# A helical minibinder against a Sphingopyxis nuclease

The target is a nuclease from Sphingopyxis sp. MG, and the sequence used here may be just one domain of it.

Target sequence: MGGASVGEGAEGNACIASVHDGDTFRTCSGERVRLVAQSGPMDAPELPGSPRCHRCDPAPGIAARDRLRVILRQPAKLHCNGTDRYKRALCRVTVNGKDVGDQLVREGHAVIRNDWR

Starting binder, a 94-residue minibinder: NALEEALERTIKEMDELAINMEELLASEEPITEEQIEIVRAIIKEKGETLEIFREIRRKNPKDKELAKDVTIIGVKKEYLLYLLEELEDVLAKQ

In silico complex, binder last:
Amino acid sequence: MGGASVGEGAEGNACIASVHDGDTFRTCSGERVRLVAQSGPMDAPELPGSPRCHRCDPAPGIAARDRLRVILRQPAKLHCNGTDRYKRALCRVTVNGKDVGDQLVREGHAVIRNDWR
Amino acid sequence: NALEEALERTIKEMDELAINMEELLASEEPITEEQIEIVRAIIKEKGETLEIFREIRRKNPKDKELAKDVTIIGVKKEYLLYLLEELEDVLAKQ
């Protein structure tokens, strides 16, 4: 599975295989995606599975993950540019013409991290 | 007490494993089949430990702190399995 592009499904719609948390998912081709918002880099609550969150309350992270799962059941377009240190593609995602990252922030499931620019 | 210490140790060891797996994924060095087998064995052992904790939770349904810890360990196992899938994918492609 080679190629320069990530996350493209038929005619520009992405095929999403799984959603790991509120800002991480995998495409059907196996590409790992770190979600970014049109407004900037974003961060969803850590699941307690993350080592950065030793004993955190799991509810906010589960809620963000579950919400992203629901959103991504709809046709989604990925707009990817670059990778992070873990080799995940950095992608904006749109559904029905609306930026998914900004939607999660608006709903209280993520925050914009301008300090990460 | 012994149960609280076992829960805490399990959480710490799962976090340590997750950090090591994340560093493997970030590394420029090739991932080896031996490394993945070691990781698989540890995850399997933690899964067995989690099932023991789940049994204790079932026998102690009013213990809210135990229930919270068992939930946390379950989610940490899910994260470890996610990282394992990522490591296996990298191994297959290198």

The site on the target includes a loop running from P48 to R55, a strand surface bearing H20, T24, R26 and R32, and an edge formed by R85, Y86 and K87. It is rich in arginine, and the binder meets it mainly with helices 1 and 3.

All structures and binding outcomes here are computed, and none has been measured. Each round applies several edits to the template, the best binder so far, and is compared with it.

## The target's loop and flanking arginines

Round 1. If I19P+E22R+V75S+E85R were made, binding would probably be severely compromised. No reliable complex emerges, so any cause is an inference. Proline may distort helix 1 where the binder's I19 touches the target's P51, and E22R replaces a salt bridge to the target's R52 with a like charge. V75S puts a small polar group beside the target's P48. The starting design remains the template.

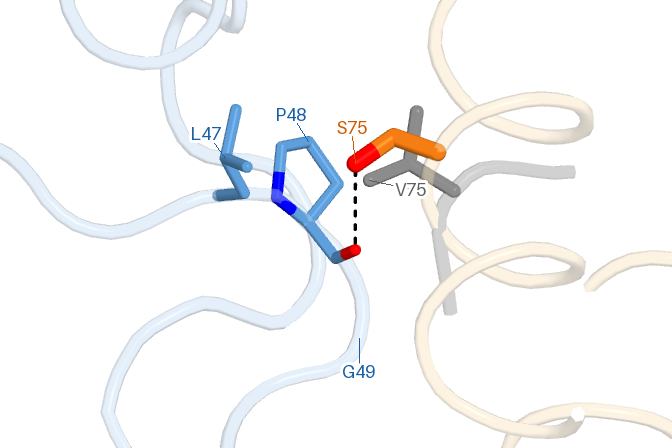
V75S near target L47, P48 and G49, with the old side chain gray, the new one orange and the target's residues blue. The close-ups each come from a single predicted structure, whose polar contacts are dashed; some don't hold up in repeat predictions, and the text doesn't count them.

Round 2. E8R+D69E+E86D, applied to this binder, is predicted to bind about as well as the template, and is not kept. The binder's E69 still pairs with the target's R55, and D86 with the target's R26 and R32, which suggests that charge matters more than length here. The binder's R8 gives up its bonds to the target's H54 and R55 and sits near the latter's positive charge, a cost perhaps offset by a new bridge from binder E85 to target R26.

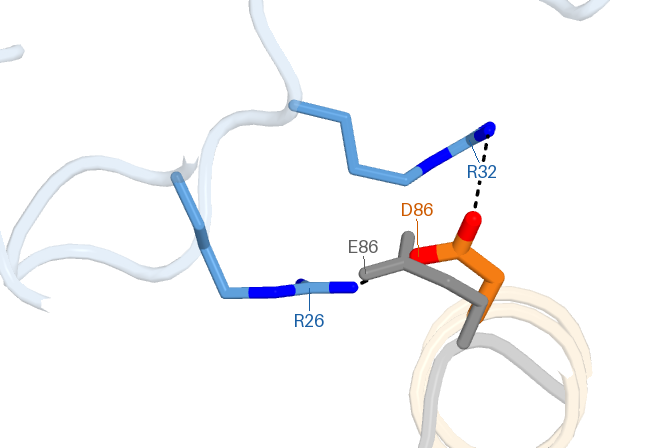
E86D beside target R26 and R32.

Round 3. The model suggests that E8D+D15Y+K76R+E86M leaves affinity far lower than before, with no dependable placement of the binder. In the template, binder K76 hydrogen-bonds to the backbone of target P48, S50 and C53, while binder D15 meets target P51 and H54. Bulkier replacements may not fit this loop, and methionine at 86 cannot form salt bridges. The edits are dropped.

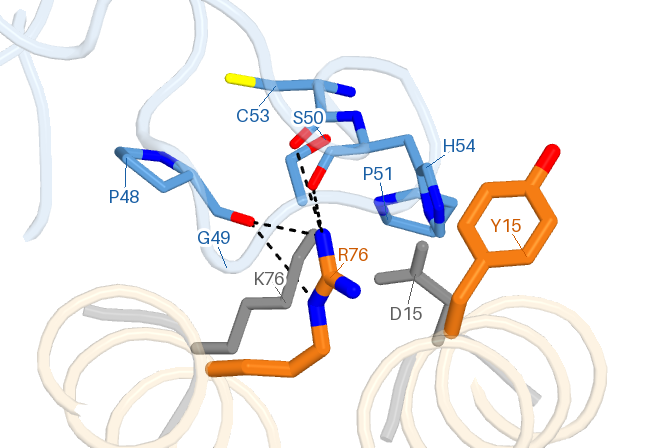
K76R and D15Y at the target loop, with P48, G49, S50, P51, C53 and H54.

Round 4. With E22N+E78V+E86V, binding would probably be weakened, so the template stands. The binder's N22 loses the bridge to target R52, and V86 leans on target R32 without pairing with it or R26. The binder's V78 merely grazes target L47, which seems poor compensation for the lost ion pairs.

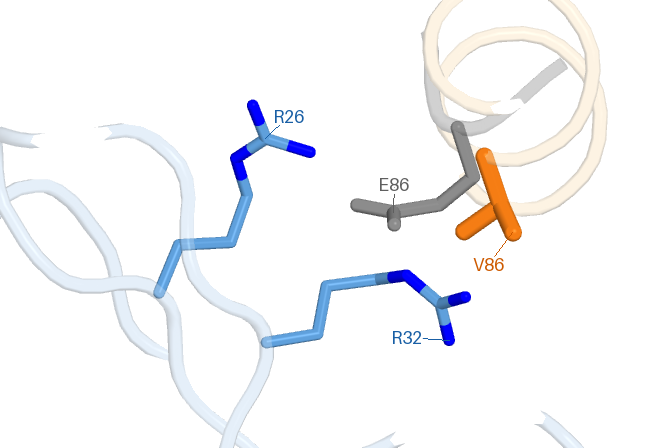
E86V beside target R26 and R32.

Round 5. I11Y+E22S+Y79W is predicted to yield a much looser binder, with no credible complex, and is set aside. The template's Y79 in helix 3 touches target H20, G49, S50 and P51 and hydrogen-bonds to R52. Tryptophan is larger and lacks the hydroxyl, so it may fit badly. The extra bulk at binder position 11, next to target H54, could also contribute.

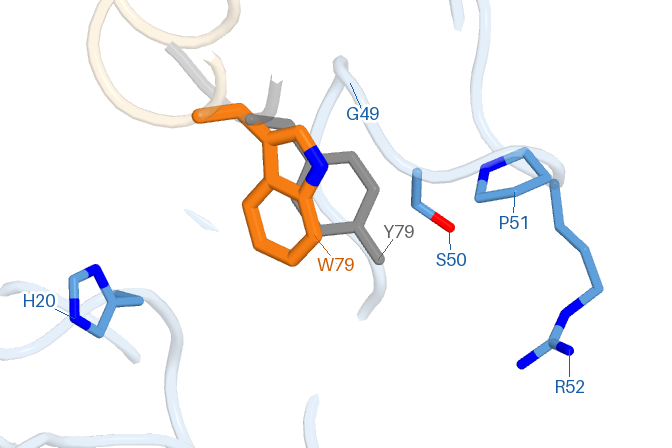
Y79W among target H20, G49, S50, P51 and R52.

Round 6. The model suggests that E8R+E22A+E23A+E86D leaves affinity about where it was, and the template is unchanged. The binder's A22 makes no lasting contact, and D86 bridges only to target R26. Binder K76 loses two bonds to the loop backbone, while K68, T71 and I72 gain contact with target P58. The bridge from binder E22 to target R52 therefore looks dispensable, at least in this combination.

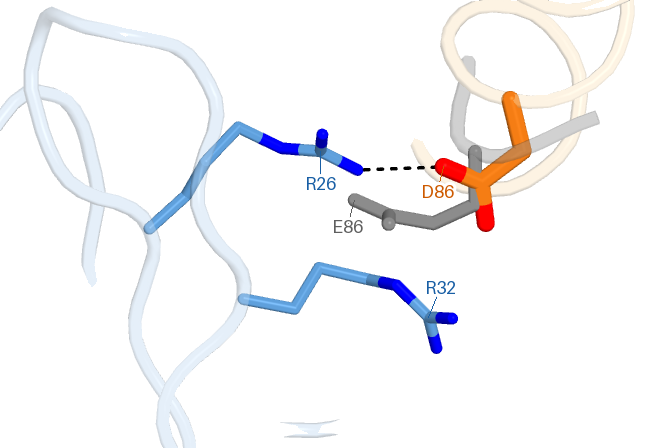
E86D with target R26 and R32.

## The target's loop backbone and P51

Round 7. If E22N+S27N+K76Q+K93R were made, binding would probably suffer. The binder's Q76 rests against target P48 but makes none of lysine's backbone hydrogen bonds, and N27 loses the bond to target K87. Binder D15, A18 and Y79 also leave target P51. New contacts with target P58 and I62 apparently do not make up for this, and the edits are not kept.

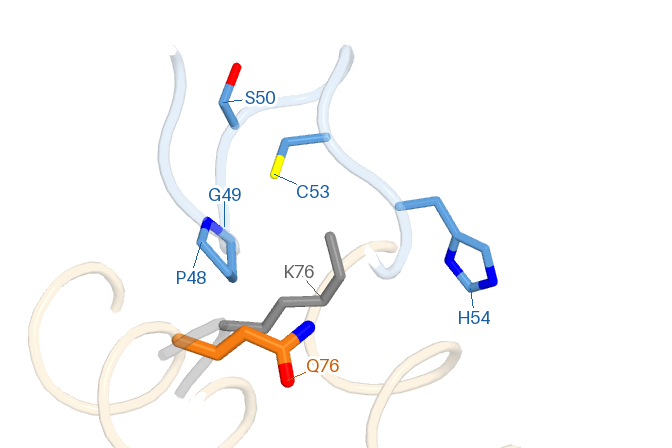
K76Q near target P48, G49, S50, C53 and H54.

Round 8. D15Q+E22Q+D69Y+E78H, applied to this binder, is expected to loosen binding and is discarded. The binder's Q15 hydrogen-bonds to the backbone of target P51, and Q22 touches the same proline. However, Y69 only brushes target R55, and binder K76 loses two backbone bonds. Removing four acids plausibly also weakens attraction to this basic site.

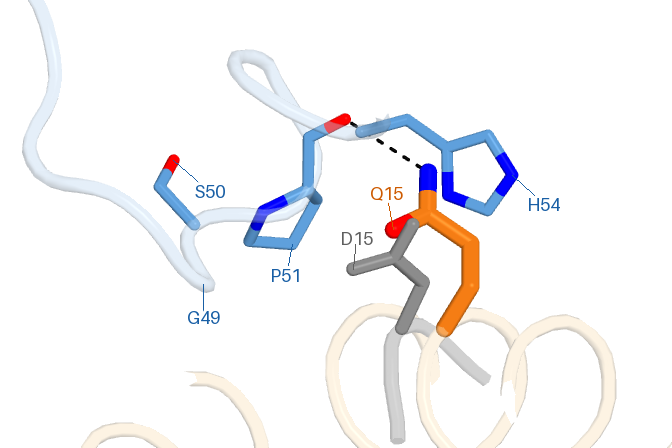
D15Q near target G49, S50, P51 and H54.

Round 9. The model suggests that K12T+D15Y+I19S lowers affinity sharply, and the binder's position becomes uncertain. Binder D15 and I19 both lie against target P51 in the template. Tyrosine may crowd the proline ring while serine withdraws nonpolar cover from it. The template stays.

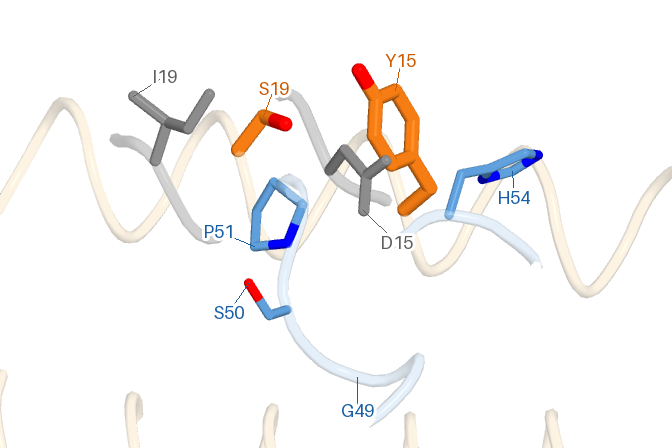
D15Y and I19S near target G49, S50, P51 and H54.

Round 10. With K76S+Y82I+E85L, binding would probably be compromised, and the edits are dropped. The binder's S76 seems too short to replace lysine's hydrogen bonds and only skims target P48 and G49, although I82 keeps contact with target H20. As in round 7, the binder gains contact with target P58 and I62 and gives up some with P51, hinting that K76 helps set its position.

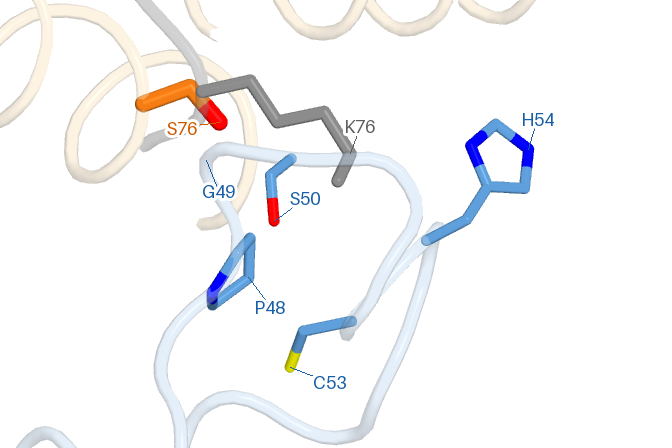
K76S near target P48, G49, S50, C53 and H54.

Round 11. D15H+E78R+Y79L is predicted to yield a far weaker binder, without a trustworthy complex, and is not adopted. Leucine at binder position 79 lacks tyrosine's flat ring and hydroxyl. The other two edits remove negative charge, and histidine at 15 adds bulk beside target P51. Their separate effects are unknown.

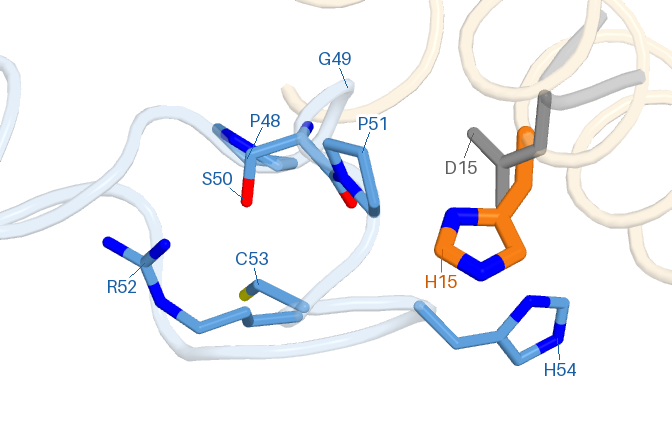
D15H beside the target loop from P48 to H54.

## The target's Y86 edge and strand surface

Round 12. The model suggests that A26F+V39I+E65S+L91K leaves affinity higher than before, and this design becomes the template. Where binder A26, at the end of helix 1, touched target Y86, the larger F26 lies against target H20, T24, R32 and R88. The binder resettles, with L25 and S27 making backbone hydrogen bonds to target R32, while the bridge from binder E8 to target R55 is lost. The ring's wider contact could explain the gain, but the other three edits, though not in steady contact with the target, cannot be ruled out.

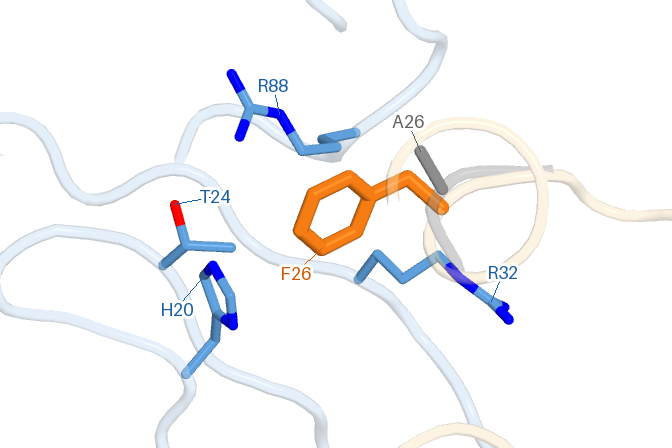
A26F with target H20, T24, R32 and R88, the old binder laid onto the new pose.

Round 13. If F26A+V75S+K77R were made, binding would probably be greatly improved. This becomes the template, carrying V39I+E65S+L91K along. The restored binder A26 touches target R85 and Y86, binder L25 and S27 return to target K87, and binder E8 pairs with target R55 again. The binder's S75 contacts target P48 as valine did, and R77 has no stable partner.

The interface now looks much like the starting one, so the contacts do not explain the size of the gain. Phenylalanine at 26 is evidently not required, and V75S, also present in round 1, can be part of a favorable combination.

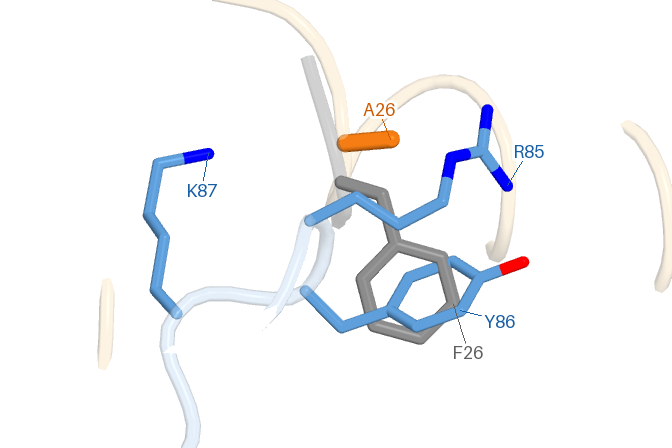
F26A with target R85, Y86 and K87, the old binder laid onto the new pose.

## The target's R55, R26 and R32

Round 14. E8M+S27T+D69W+K93L, applied to this binder, is predicted to loosen binding greatly and is not kept. The binder's T27 preserves the backbone bond to target K87, but M8 and W69 lose steady contact, removing both salt bridges to target R55. Rounds 2 and 6 gave up only the one from position 8, which suggests that R55 needs at least one acidic partner.

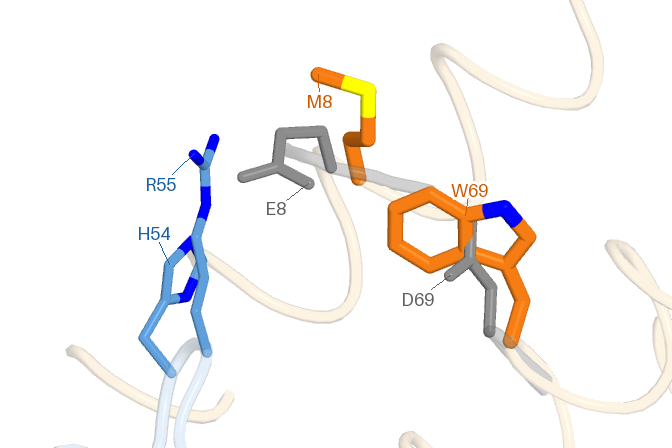
E8M and D69W near target H54 and R55.

Round 15. The model suggests that L25N+Y82W+E86P leaves affinity much lower, so the template holds. The binder's N25 keeps its backbone bond to target K87, and W82 spreads over target H20, T24, R26 and R32. Yet binder positions 86 and 89 lose their salt bridges, even as E85 picks up target R26 and R32. Proline may also strain helix 3, so wider contact need not mean a better design.

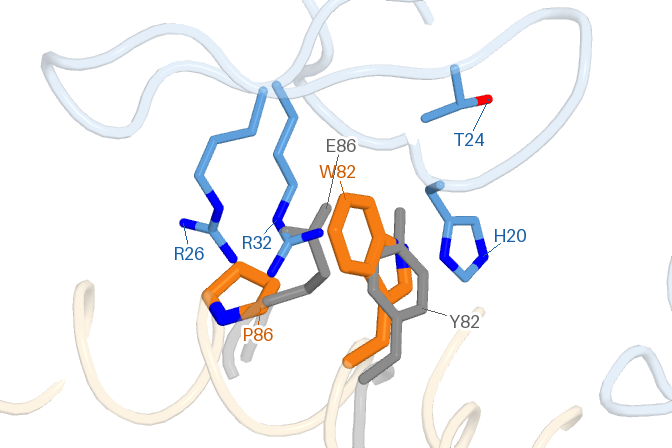
Y82W and E86P with target H20, T24, R26 and R32.

## The target's G49 to H54 segment and H20

Round 16. With E8D+E22W+K76Q+Y82D, binding would probably be weaker, and the edits are set aside. The binder's D8 keeps the bridge to target R55, D82 still touches target H20, and W22 trades target R52 for P51 and Y86. Binder Q76 gains a main-chain bond to target P48 but lacks lysine's bonds to S50 and C53. Binder D15 and A18 leave target P51, as in round 7, so a poorer fit to the loop is a plausible cause.

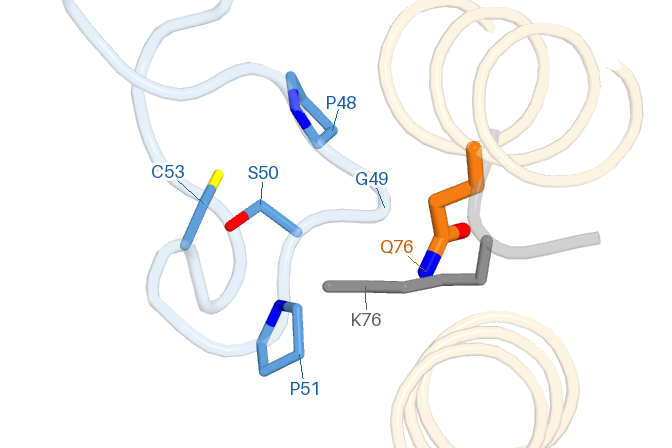
K76Q near target P48, G49, S50, P51 and C53.

Round 17. E22V+D69Q+K76Y is expected to yield a far looser binder, with no well-defined complex, and is dropped. These edits remove the acids facing target R52 and R55. Tyrosine at binder position 76 also seems a poor substitute for a slim, flexible lysine whose amino group can bond to several backbone carbonyls.

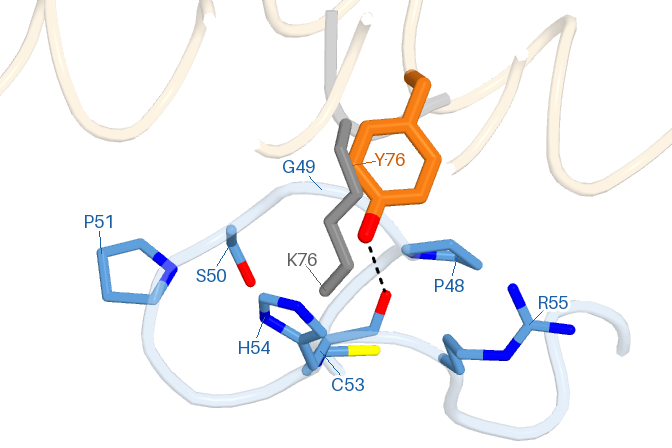
K76Y beside the target loop from P48 to R55.

Round 18. The model suggests that D15V+E22N+Y82L cuts affinity heavily, and no reliable placement is found. Helix 1 loses two acids facing target P51 and R52 and gains residues less suited to a helix, while helix 3 loses the aromatic ring against target H20. Any of these may contribute, and the template stays.

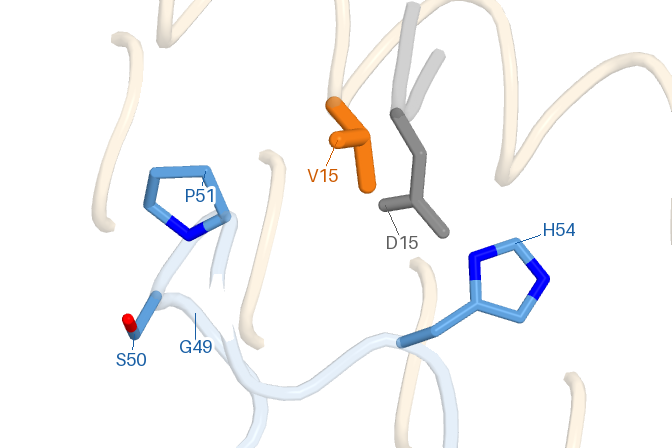
D15V near target G49, S50, P51 and H54.

Round 19. If D15N+E22V+Y82V+E86K were made, binding would probably be badly compromised. The complex is again uncertain, and the edits are not kept. Asparagine at binder position 15 retains aspartate's size without its charge, and valine at 82 offers less surface to target H20. Lysine at 86 would face target R26 and R32, likely turning attraction into repulsion.

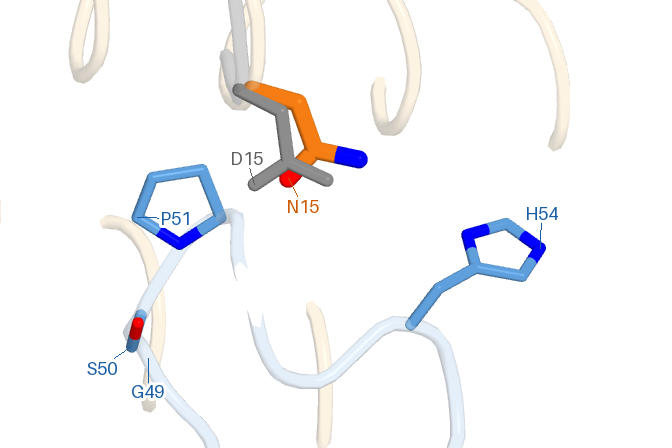
D15N near target G49, S50, P51 and H54, the variant laid onto the earlier design's pose.

## The whole interface

The best design overall comes from round 13 and differs from the start by V39I+E65S+V75S+K77R+L91K. Its interface is modelled with confidence, and it is predicted to bind far better than the starting design. Of the five changed residues, only S75 steadily touches the target, and no round isolates any of them.

Final binder: NALEEALERTIKEMDELAINMEELLASEEPITEEQIEIIRAIIKEKGETLEIFREIRRKNPKDKSLAKDVTIIGSKREYLLYLLEELEDVKAKQ

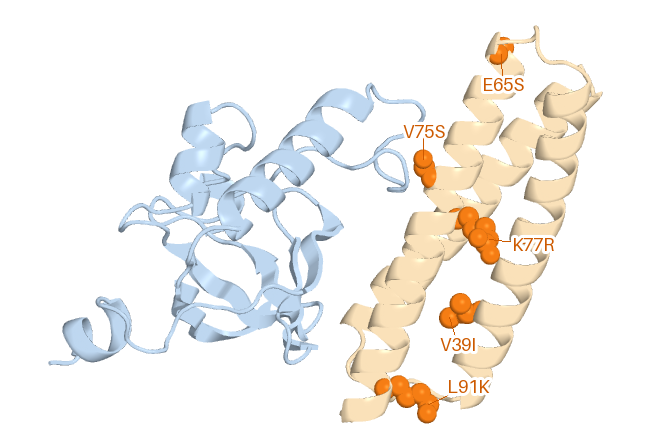
The final complex, with the target pale blue, the binder pale orange and the side chains that differ from the start as orange spheres.

Because edits always come in groups, preferences at single positions are inferences. At the target's loop, the predictions favor binder K76 bonding to the backbone and Y79 lying across H20 and G49 to P51. They also favor binder D15, A18 and I19 around target P51, and Y82 against target H20. Every design that replaces binder D15, I19, K76, Y79 or Y82 is predicted to bind less well.

For the target's arginines, the predictions favor acids on the binder: position 69, supported by E8, for R55, position 86 for R26 and R32, and D89 for R26. Aspartate and glutamate both appear acceptable at 69 and 86, and binder E8 and E22 look more negotiable. At the edge, the favored arrangement has a small alanine at binder position 26 beside target R85 and Y86, with L25 and S27 making backbone bonds to target K87.

The predictions argue against prolines within the binding helices, extra bulk against the target's loop, and neutral or positive side chains at binder positions 69 and 86.